Researcher: The target is a DUF982 domain-containing protein: MPINQLLKGCERTPEEIELLNKAFDNALHLLGVLDRDDPLCRMVARDVIDICAAGTNDPRKIAKIAVERMGLR

The starting antibody Fv, numbered sequentially along each chain, is: VH: QVQLVQSGAEVKKPGASVKVSCKASGYTLTRHGINWMRQAPGQGLEWMGWISPAADLITYADKFQGRVTFTLDTSISTAYMELSRLRSDDTAVYYCARTGTATGLALAYWGQGTLVTVSS VL: DVVMTQSPLSLPVTLGQPASISCRSSQSLLKSGGYSLLHWYLQKPGQSPQLLIYLVSNRFSGVPDRFSGSGSGTDFTLKISRVEAEDVGVYYCMQHIGGRRTFGQGTKLEIK

Co-folded model of the target and the binder:
Amino acid sequence: MPINQLLKGCERTPEEIELLNKAFDNALHLLGVLDRDDPLCRMVARDVIDICAAGTNDPRKIAKIAVERMGLR
Amino acid sequence: QVQLVQSGAEVKKPGASVKVSCKASGYTLTRHGINWMRQAPGQGLEWMGWISPAADLITYADKFQGRVTFTLDTSISTAYMELSRLRSDDTAVYYCARTGTATGLALAYWGQGTLVTVSS
Amino acid sequence: DVVMTQSPLSLPVTLGQPASISCRSSQSLLKSGGYSLLHWYLQKPGQSPQLLIYLVSNRFSGVPDRFSGSGSGTDFTLKISRVEAEDVGVYYCMQHIGGRRTFGQGTKLEIK
Repeated sequence: MPINQLLKGCERTPEEIELLNKAFDNALHLLGVLDRDDPLCRMVARDVIDICAAGTNDPRKIAKIAVERMGLR
Repeated sequence: QVQLVQSGAEVKKPGASVKVSCKASGYTLTRHGINWMRQAPGQGLEWMGWISPAADLITYADKFQGRVTFTLDTSISTAYMELSRLRSDDTAVYYCARTGTATGLALAYWGQGTLVTVSS
Repeated sequence: DVVMTQSPLSLPVTLGQPASISCRSSQSLLKSGGYSLLHWYLQKPGQSPQLLIYLVSNRFSGVPDRFSGSGSGTDFTLKISRVEAEDVGVYYCMQHIGGRRTFGQGTKLEIK
């Protein structure tokens, strides 16, 4: 649960954490990542958190932006 | 065994178009995108862009925007790159490539290359 | 646009001796989480490029342990501890911070 690890000690609601985990799972799917030990997992989790903090609330949108930032744009 | 097999060499005149194919095997083409690069004779590698059906994304490098088109035919596991309005400085070997698992998006699998020669 | 600058561009090396190739980026390649988005490729004569090192220092499958990578931020180094004949070719660094891939100019390694 890289999202939960990165948010340890942060004041987030369970609903916000669920949104972030949905976005994270979508992003890993789009990147074809199947292995939790993949280096991309932690990089993507950070980007998902930052994109959500910037005001995007749709998990599919967050995931697409995260994929673009990982080296596709 | 991921393999990318490209179409054969082509000779074109200025102003024509070329369409290079890249047939994928050993994985499902719709799950992993294809990157396109080229290499002019005696020159370095140049990224042209990327297509991913899973992400519903196509990105063209700025230099090629408006002249290049990436497509897929998933029924035959084949990616295509079409470059239009060819000129002599488009003479190059064109490569398709795919990222490797757990490599941080490094390009681990490459086609054998397709020489495109543009001459008057 | 992230510019990748390699040095040297031509590298003659005596068999069995070490070799070192430098790659510098015009901006930091460091991503959140401590990874730098930099990879090394070898293109042997007449062949397609092959991945050697990913994420600065990780050898790809089948790459001998005489190859190593190091660096951070903007300065990166590929080292070959003892050059062998099959190491001849052109070495490229490649980055993809921000989504677009750019390669260094290449370093041609030759035996002599």

Modeller: All structures and effects on binding here are computed, and none has been tested experimentally.

Researcher: What does VH D56Q with VL L37Y do?

Modeller: Predicted affinity falls. Originally, VH Asp56 makes a backbone hydrogen bond to target Lys64, and VL Leu37 rests against target Met43. The candidate cannot be placed reliably on the target. Tyrosine might crowd the methionine, but either mutation could be responsible.

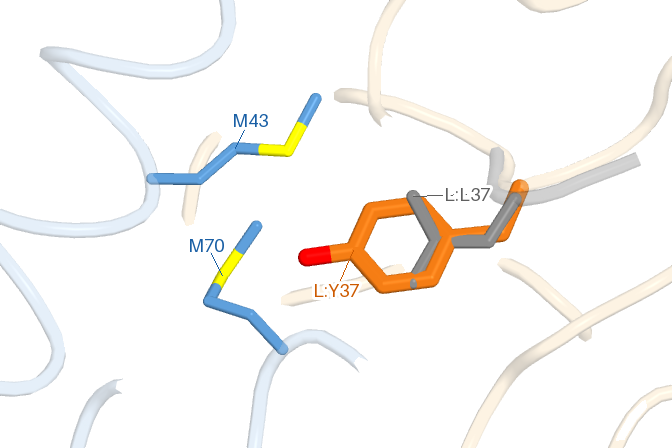
VL L37Y near target Met43 and Met70, with the old side chain gray, the new one orange and target residues blue. Each close-up shows one of several predicted models, with close polar atoms joined by dashes; a bond that most other predictions lack is treated as absent in the text.

Researcher: And VH L57N with VL G99A?

Modeller: That is expected to hurt. VH Leu57 lies against target Val67 and Glu68, while VL Gly99 grazes target Glu68 and Arg69. No dependable complex emerges, so lost packing from the more polar asparagine is only a guess.

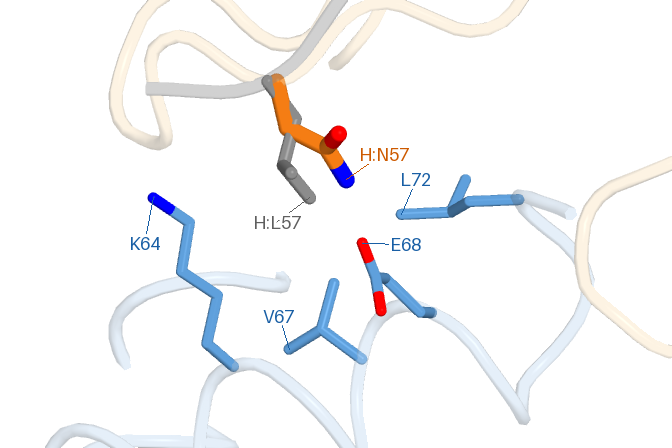
VH L57N, overlaid on the earlier pose, near target Val67 and Glu68.

Researcher: What about VH L57H with VL R101H?

Modeller: Predicted affinity rises, and this becomes the baseline. VH His57 keeps leucine's contacts with target Val67 and Glu68. Neither residue at VL 101 touches the target consistently. Elsewhere, VH Pro53 meets target Leu31, VH Ala102 meets target Asp35, and VH Thr103 gains a backbone hydrogen bond to target Asp38. The interface may settle differently, though neither mutation can take sole credit.

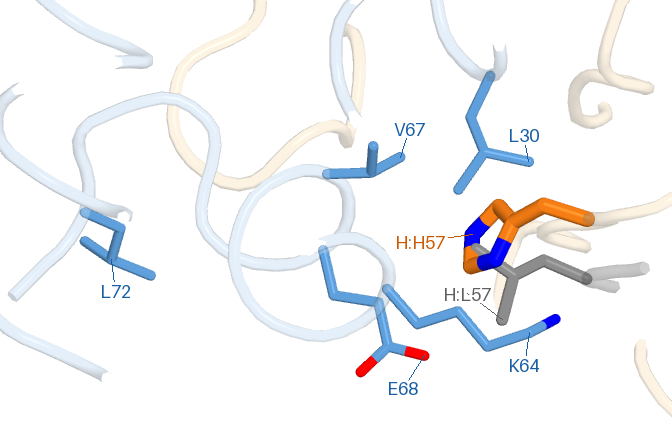
VH L57H near target Lys64, Val67 and Glu68.

Researcher: How does VH P53K with VL G99D compare?

Modeller: It brings a large predicted loss. In the baseline, VH Pro53 nestles against target Leu30, Leu31 and Gly32, and VL Gly99 skims target residues 67 to 70. The candidate's placement is uncertain. Lysine may suit the leucines poorly, and aspartate may repel target Glu68.

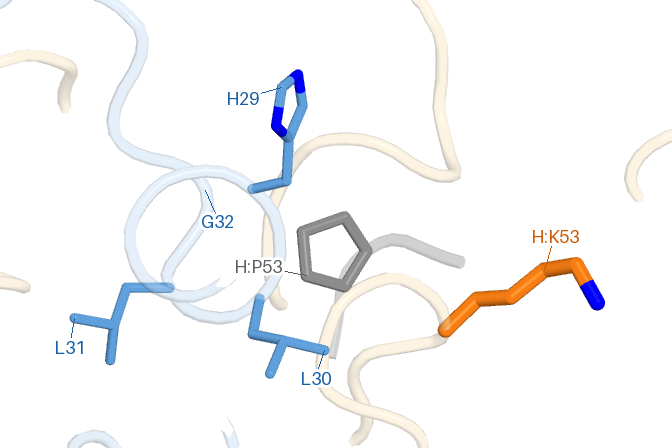
VH P53K near target Leu30, Leu31 and Gly32.

Researcher: VH G104R with VL Y35D?

Modeller: Predicted affinity falls sharply. VH Gly104 makes a backbone hydrogen bond to target Asp38, and VL Tyr35 covers target Pro39. The new contacts are unresolved, but arginine may not fit where the backbone approaches so closely, and aspartate gives up an aromatic surface suited to proline.

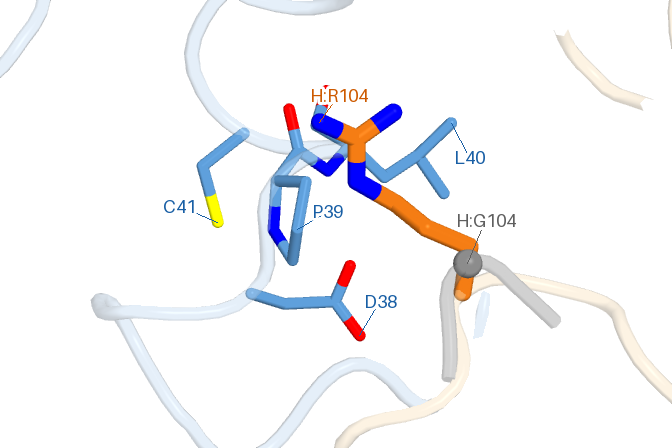
VH G104R, overlaid on the earlier pose, near target Asp38, Pro39 and Leu40.

Researcher: What happens with VH H32L/A102Y?

Modeller: The pair is expected to hurt badly. VH His32 only brushes target Gly32 and Leu34, whereas VH Ala102 contacts target Asp35 and has a backbone hydrogen bond to target Asp38. A bulky ring might disturb that arrangement, but there is no trustworthy structure to show it.

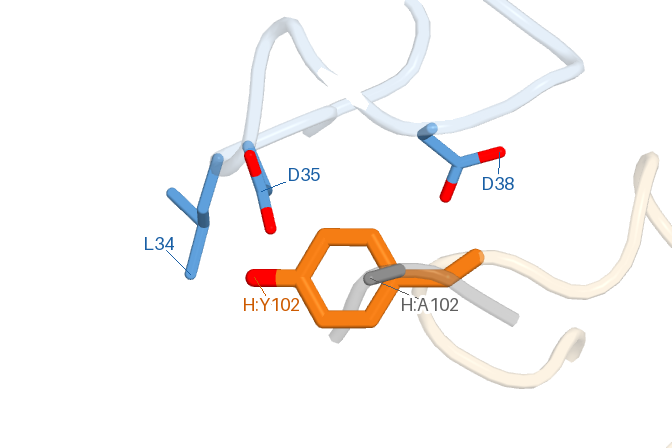
VH A102Y near target Leu34, Asp35 and Asp38.

Researcher: And VL L37V alone?

Modeller: The predicted loss is large. VL Leu37 reaches target Met43 and Met70, and with valine no clear binding mode remains. Valine is also hydrophobic, but shorter and branched nearer the backbone, so reach and shape probably matter here.

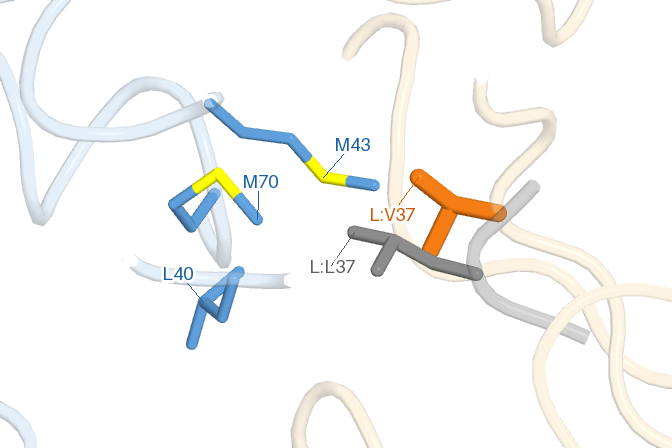
VL L37V near target Leu40, Met43 and Met70.

Researcher: How does VH P53D/H57T fare?

Modeller: Predicted affinity falls steeply. This replaces both the proline against target residues 30 to 32 and the histidine against target Val67 and Glu68. Small polar side chains may cover these partly nonpolar surfaces poorly, although the candidate's geometry is too uncertain to tell.

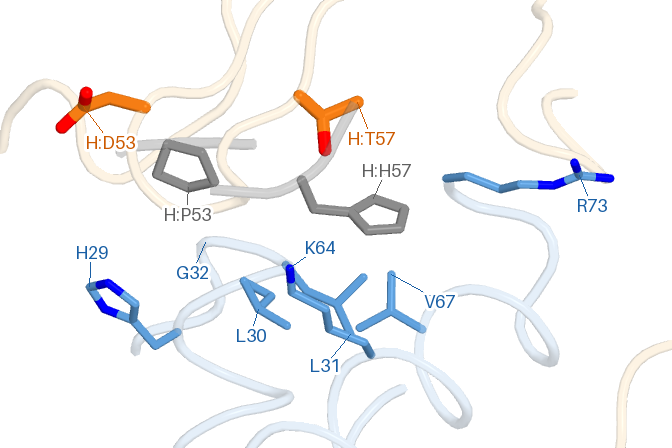
VH P53D/H57T near target Leu30, Leu31, Lys64 and Val67.

Researcher: What of VH H57N with VL S32D?

Modeller: That is expected to hurt considerably. VH His57 leans on target Val67 and Glu68, and VL Ser32 on target Arg46. Aspartate could in principle pair with that arginine, but no reliable complex supports it. Both candidates with VH Asn57 lose, though each carries a second mutation.

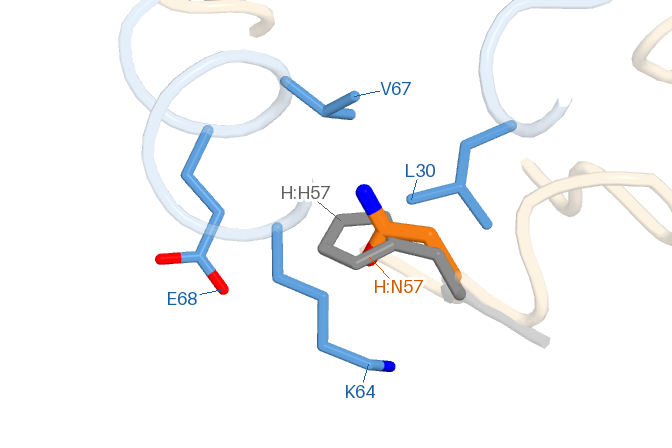
VH H57N, overlaid on the earlier pose, near target Val67 and Glu68.

Researcher: And VH L105E?

Modeller: A large predicted loss follows. VH Leu105 sits among target Leu31, Leu40 and Met70. Glutamate yields no convincing placement, probably because burying a charge among these hydrophobic side chains is costly.

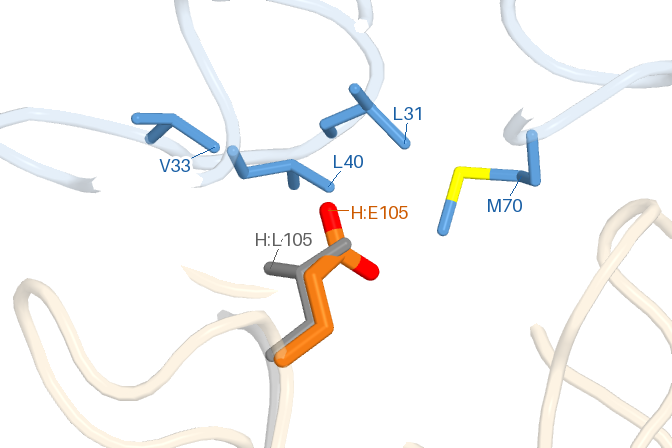
VH L105E, overlaid on the earlier pose, near target Leu31, Leu40 and Met70.

Researcher: What does VH A102K do?

Modeller: It is expected to help, and joins the baseline. Lysine preserves the contact with target Asp35 and the backbone hydrogen bond to target Asp38, while adding a salt bridge to target Asp37. A flexible, positive side chain appears to suit this acidic loop.

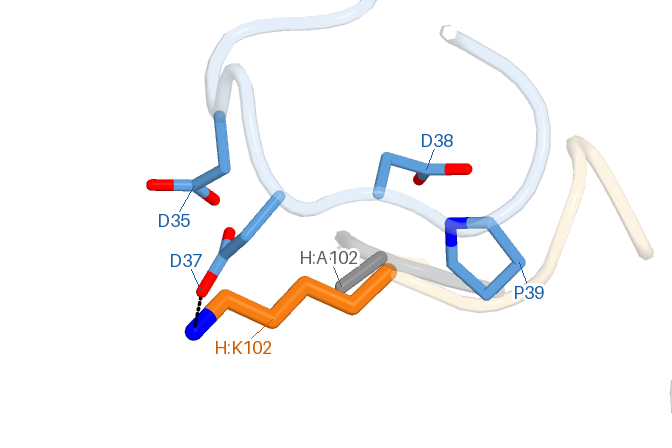
VH A102K near target Asp35, Asp37 and Asp38.

Researcher: How about VL G98Q/H101R?

Modeller: Predicted affinity falls a long way. The backbone of VL Gly98 hydrogen-bonds to the backbone of target Arg69 and Met70, while VL His101 has no persistent contact. Glutamine may prevent that close approach, but the new arrangement is unclear and the arginine could contribute.

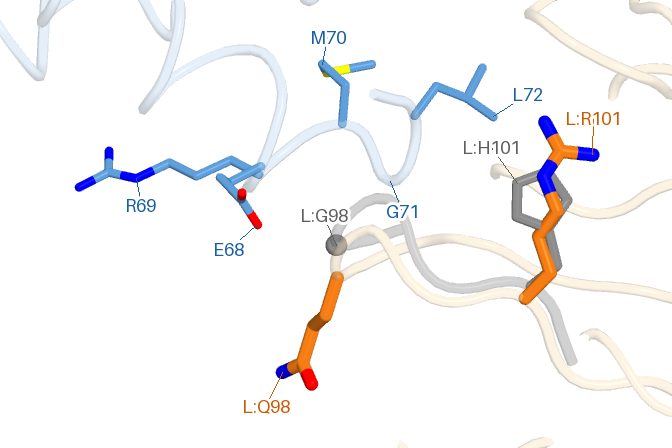
VL G98Q/H101R near target Arg69, Met70 and Gly71.

Researcher: VH A54R with VL R100P?

Modeller: This gives a large predicted gain, and both mutations enter the baseline. VH Arg54 reaches target His29, where alanine had no lasting contact. VL 100 makes no steady contact as either residue, though proline might stiffen its loop.

Other contacts shift too. VH Trp50 gains target Leu72, VH Thr59 hydrogen-bonds to that leucine's backbone, and VH His57 trades target Glu68 for Lys64. VH Pro53 loses target Gly32, and VH Leu105 loses target Leu31. The benefit cannot be divided between the mutations.

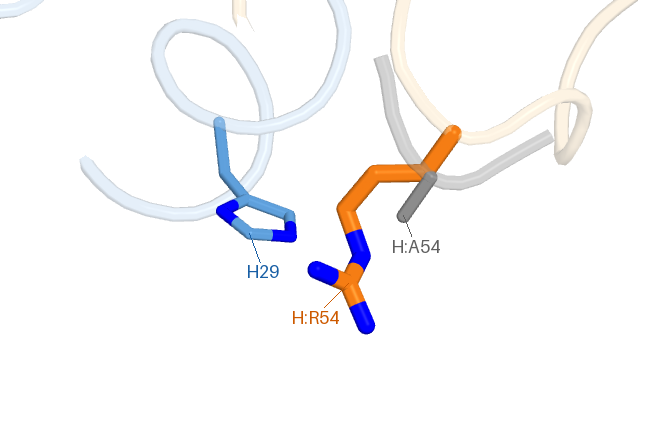
VH A54R near target His29.

Researcher: What about VL H101R by itself?

Modeller: Predicted affinity falls. In this baseline, VL His101 lies against target Gly71 and hydrogen-bonds to its backbone, whereas arginine merely grazes target Gly71 and Leu72. VL His96 gains a backbone bond to that glycine, but VH Trp50 loses target Leu31 and VH His57 loses target Val67. The compact histidine seems the better fit.

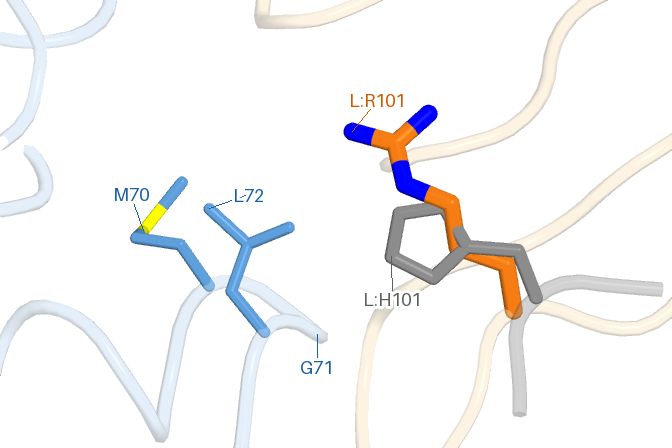
VL H101R near target Met70, Gly71 and Leu72.

Researcher: And VH K102G with VL H101R?

Modeller: The result is a predicted loss. Glycine retains the backbone hydrogen bond to target Asp38 but gives up lysine's packing and its salt bridges to target Asp35 and Asp37. VL Arg101 again lacks histidine's bond, with the same shifts elsewhere, and VH Leu105 regains target Leu31. Since VL H101R alone is also expected to hurt, glycine's share is unclear.

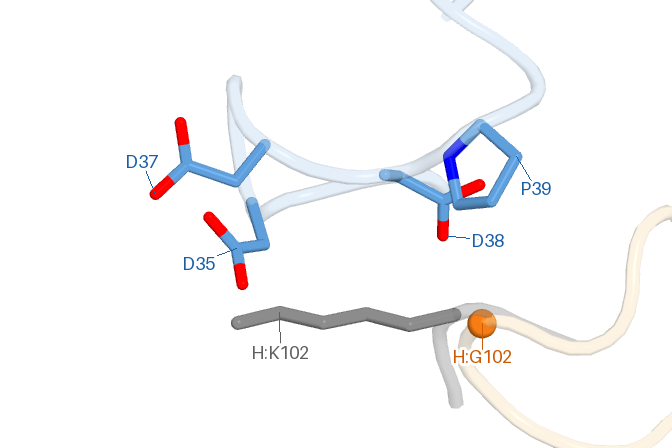
VH K102G near target Asp35, Asp37 and Asp38.

Researcher: How does VH P53F with VL H101L compare?

Modeller: It is expected to hurt greatly. VH Pro53 touches target Leu31, and the leucine at VL 101 cannot reproduce histidine's side-chain hydrogen bonding at target Gly71. Phenylalanine may also be too bulky, but without a credible complex the cause remains open.

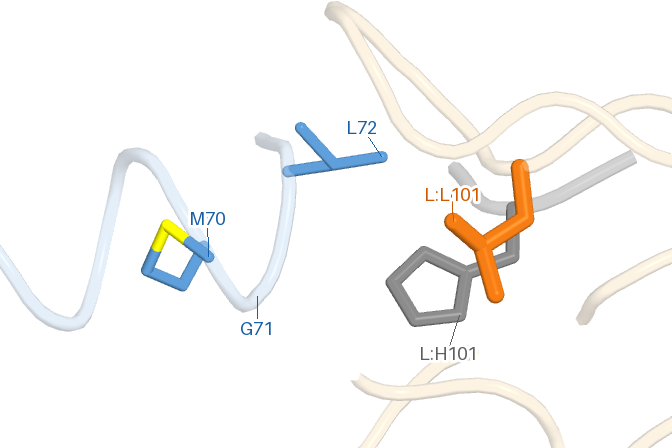
VL H101L near target Met70, Gly71 and Leu72.

Researcher: And VH P53T?

Modeller: Predicted affinity falls markedly. Proline's contact with target Leu31 gives way to glancing contacts with target His29, Leu30 and Gly32. VH Trp50 also loses target Leu31, although VH Arg31 picks up target Leu34. Proline probably provides both a compact nonpolar surface and a loop shape that positions its neighbours.

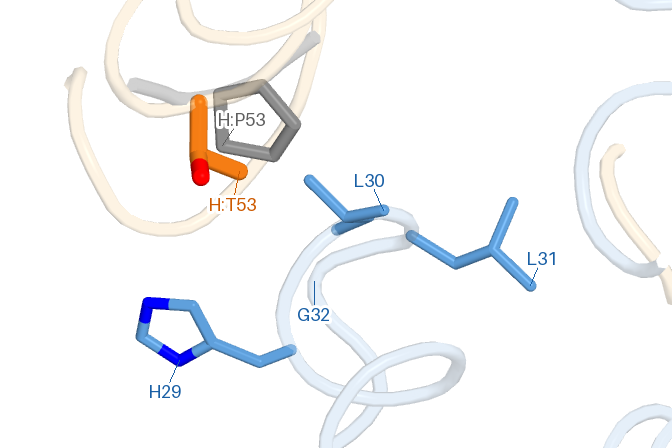
VH P53T near target His29, Leu30, Leu31 and Gly32.

Researcher: Which candidate is best overall?

Modeller: The one carrying VH A54R/L57H/A102K and VL R100P/R101H. Its predicted affinity is far above the start's, and its interface is modelled with confidence. Its sequence is: VH: QVQLVQSGAEVKKPGASVKVSCKASGYTLTRHGINWMRQAPGQGLEWMGWISPRADHITYADKFQGRVTFTLDTSISTAYMELSRLRSDDTAVYYCARTGTKTGLALAYWGQGTLVTVSS VL: DVVMTQSPLSLPVTLGQPASISCRSSQSLLKSGGYSLLHWYLQKPGQSPQLLIYLVSNRFSGVPDRFSGSGSGTDFTLKISRVEAEDVGVYYCMQHIGGPHTFGQGTKLEIK

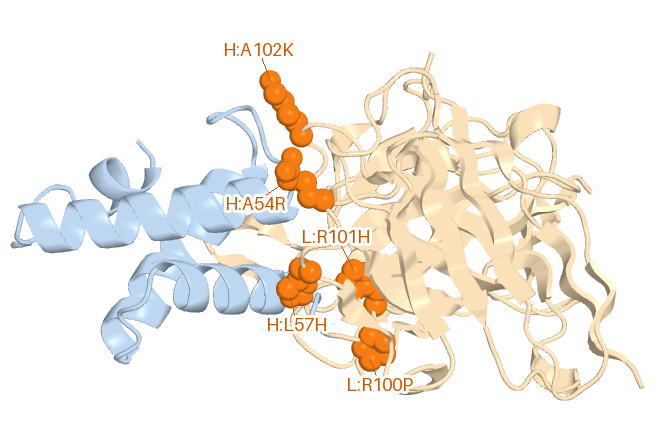
The final complex, with the target pale blue, the binder pale orange and side chains differing from the start as orange spheres.

Researcher: So what does this target want from a binder?

Modeller: The predictions favor closely fitted nonpolar side chains: VH Leu105 against target Leu40 and Met70, VL Leu37 against target Met43, and VH Pro53 against target Leu31. Single mutations support all three. Aromatic contacts come from VH Trp50, on target Leu31, Val67 and Leu72, and VL Tyr35, on target Pro39 and Met43.

They also favor positive charge facing acidic residues, with VH Lys102 at target Asp35 and Asp37, and the unvaried VL Lys31 at target Asp47. VL His101 suits the backbone of target Gly71. VH Arg54 at target His29, VH His57 at target Lys64 and Val67, and VL Pro100 are supported only through paired mutations.

They argue against a charge at VH 105, a shorter side chain at VL 37, arginine at VL 101 and replacing VH Pro53. More tentatively, they favor keeping glycine at VH 104 and VL 98, where the binder's backbone meets the target.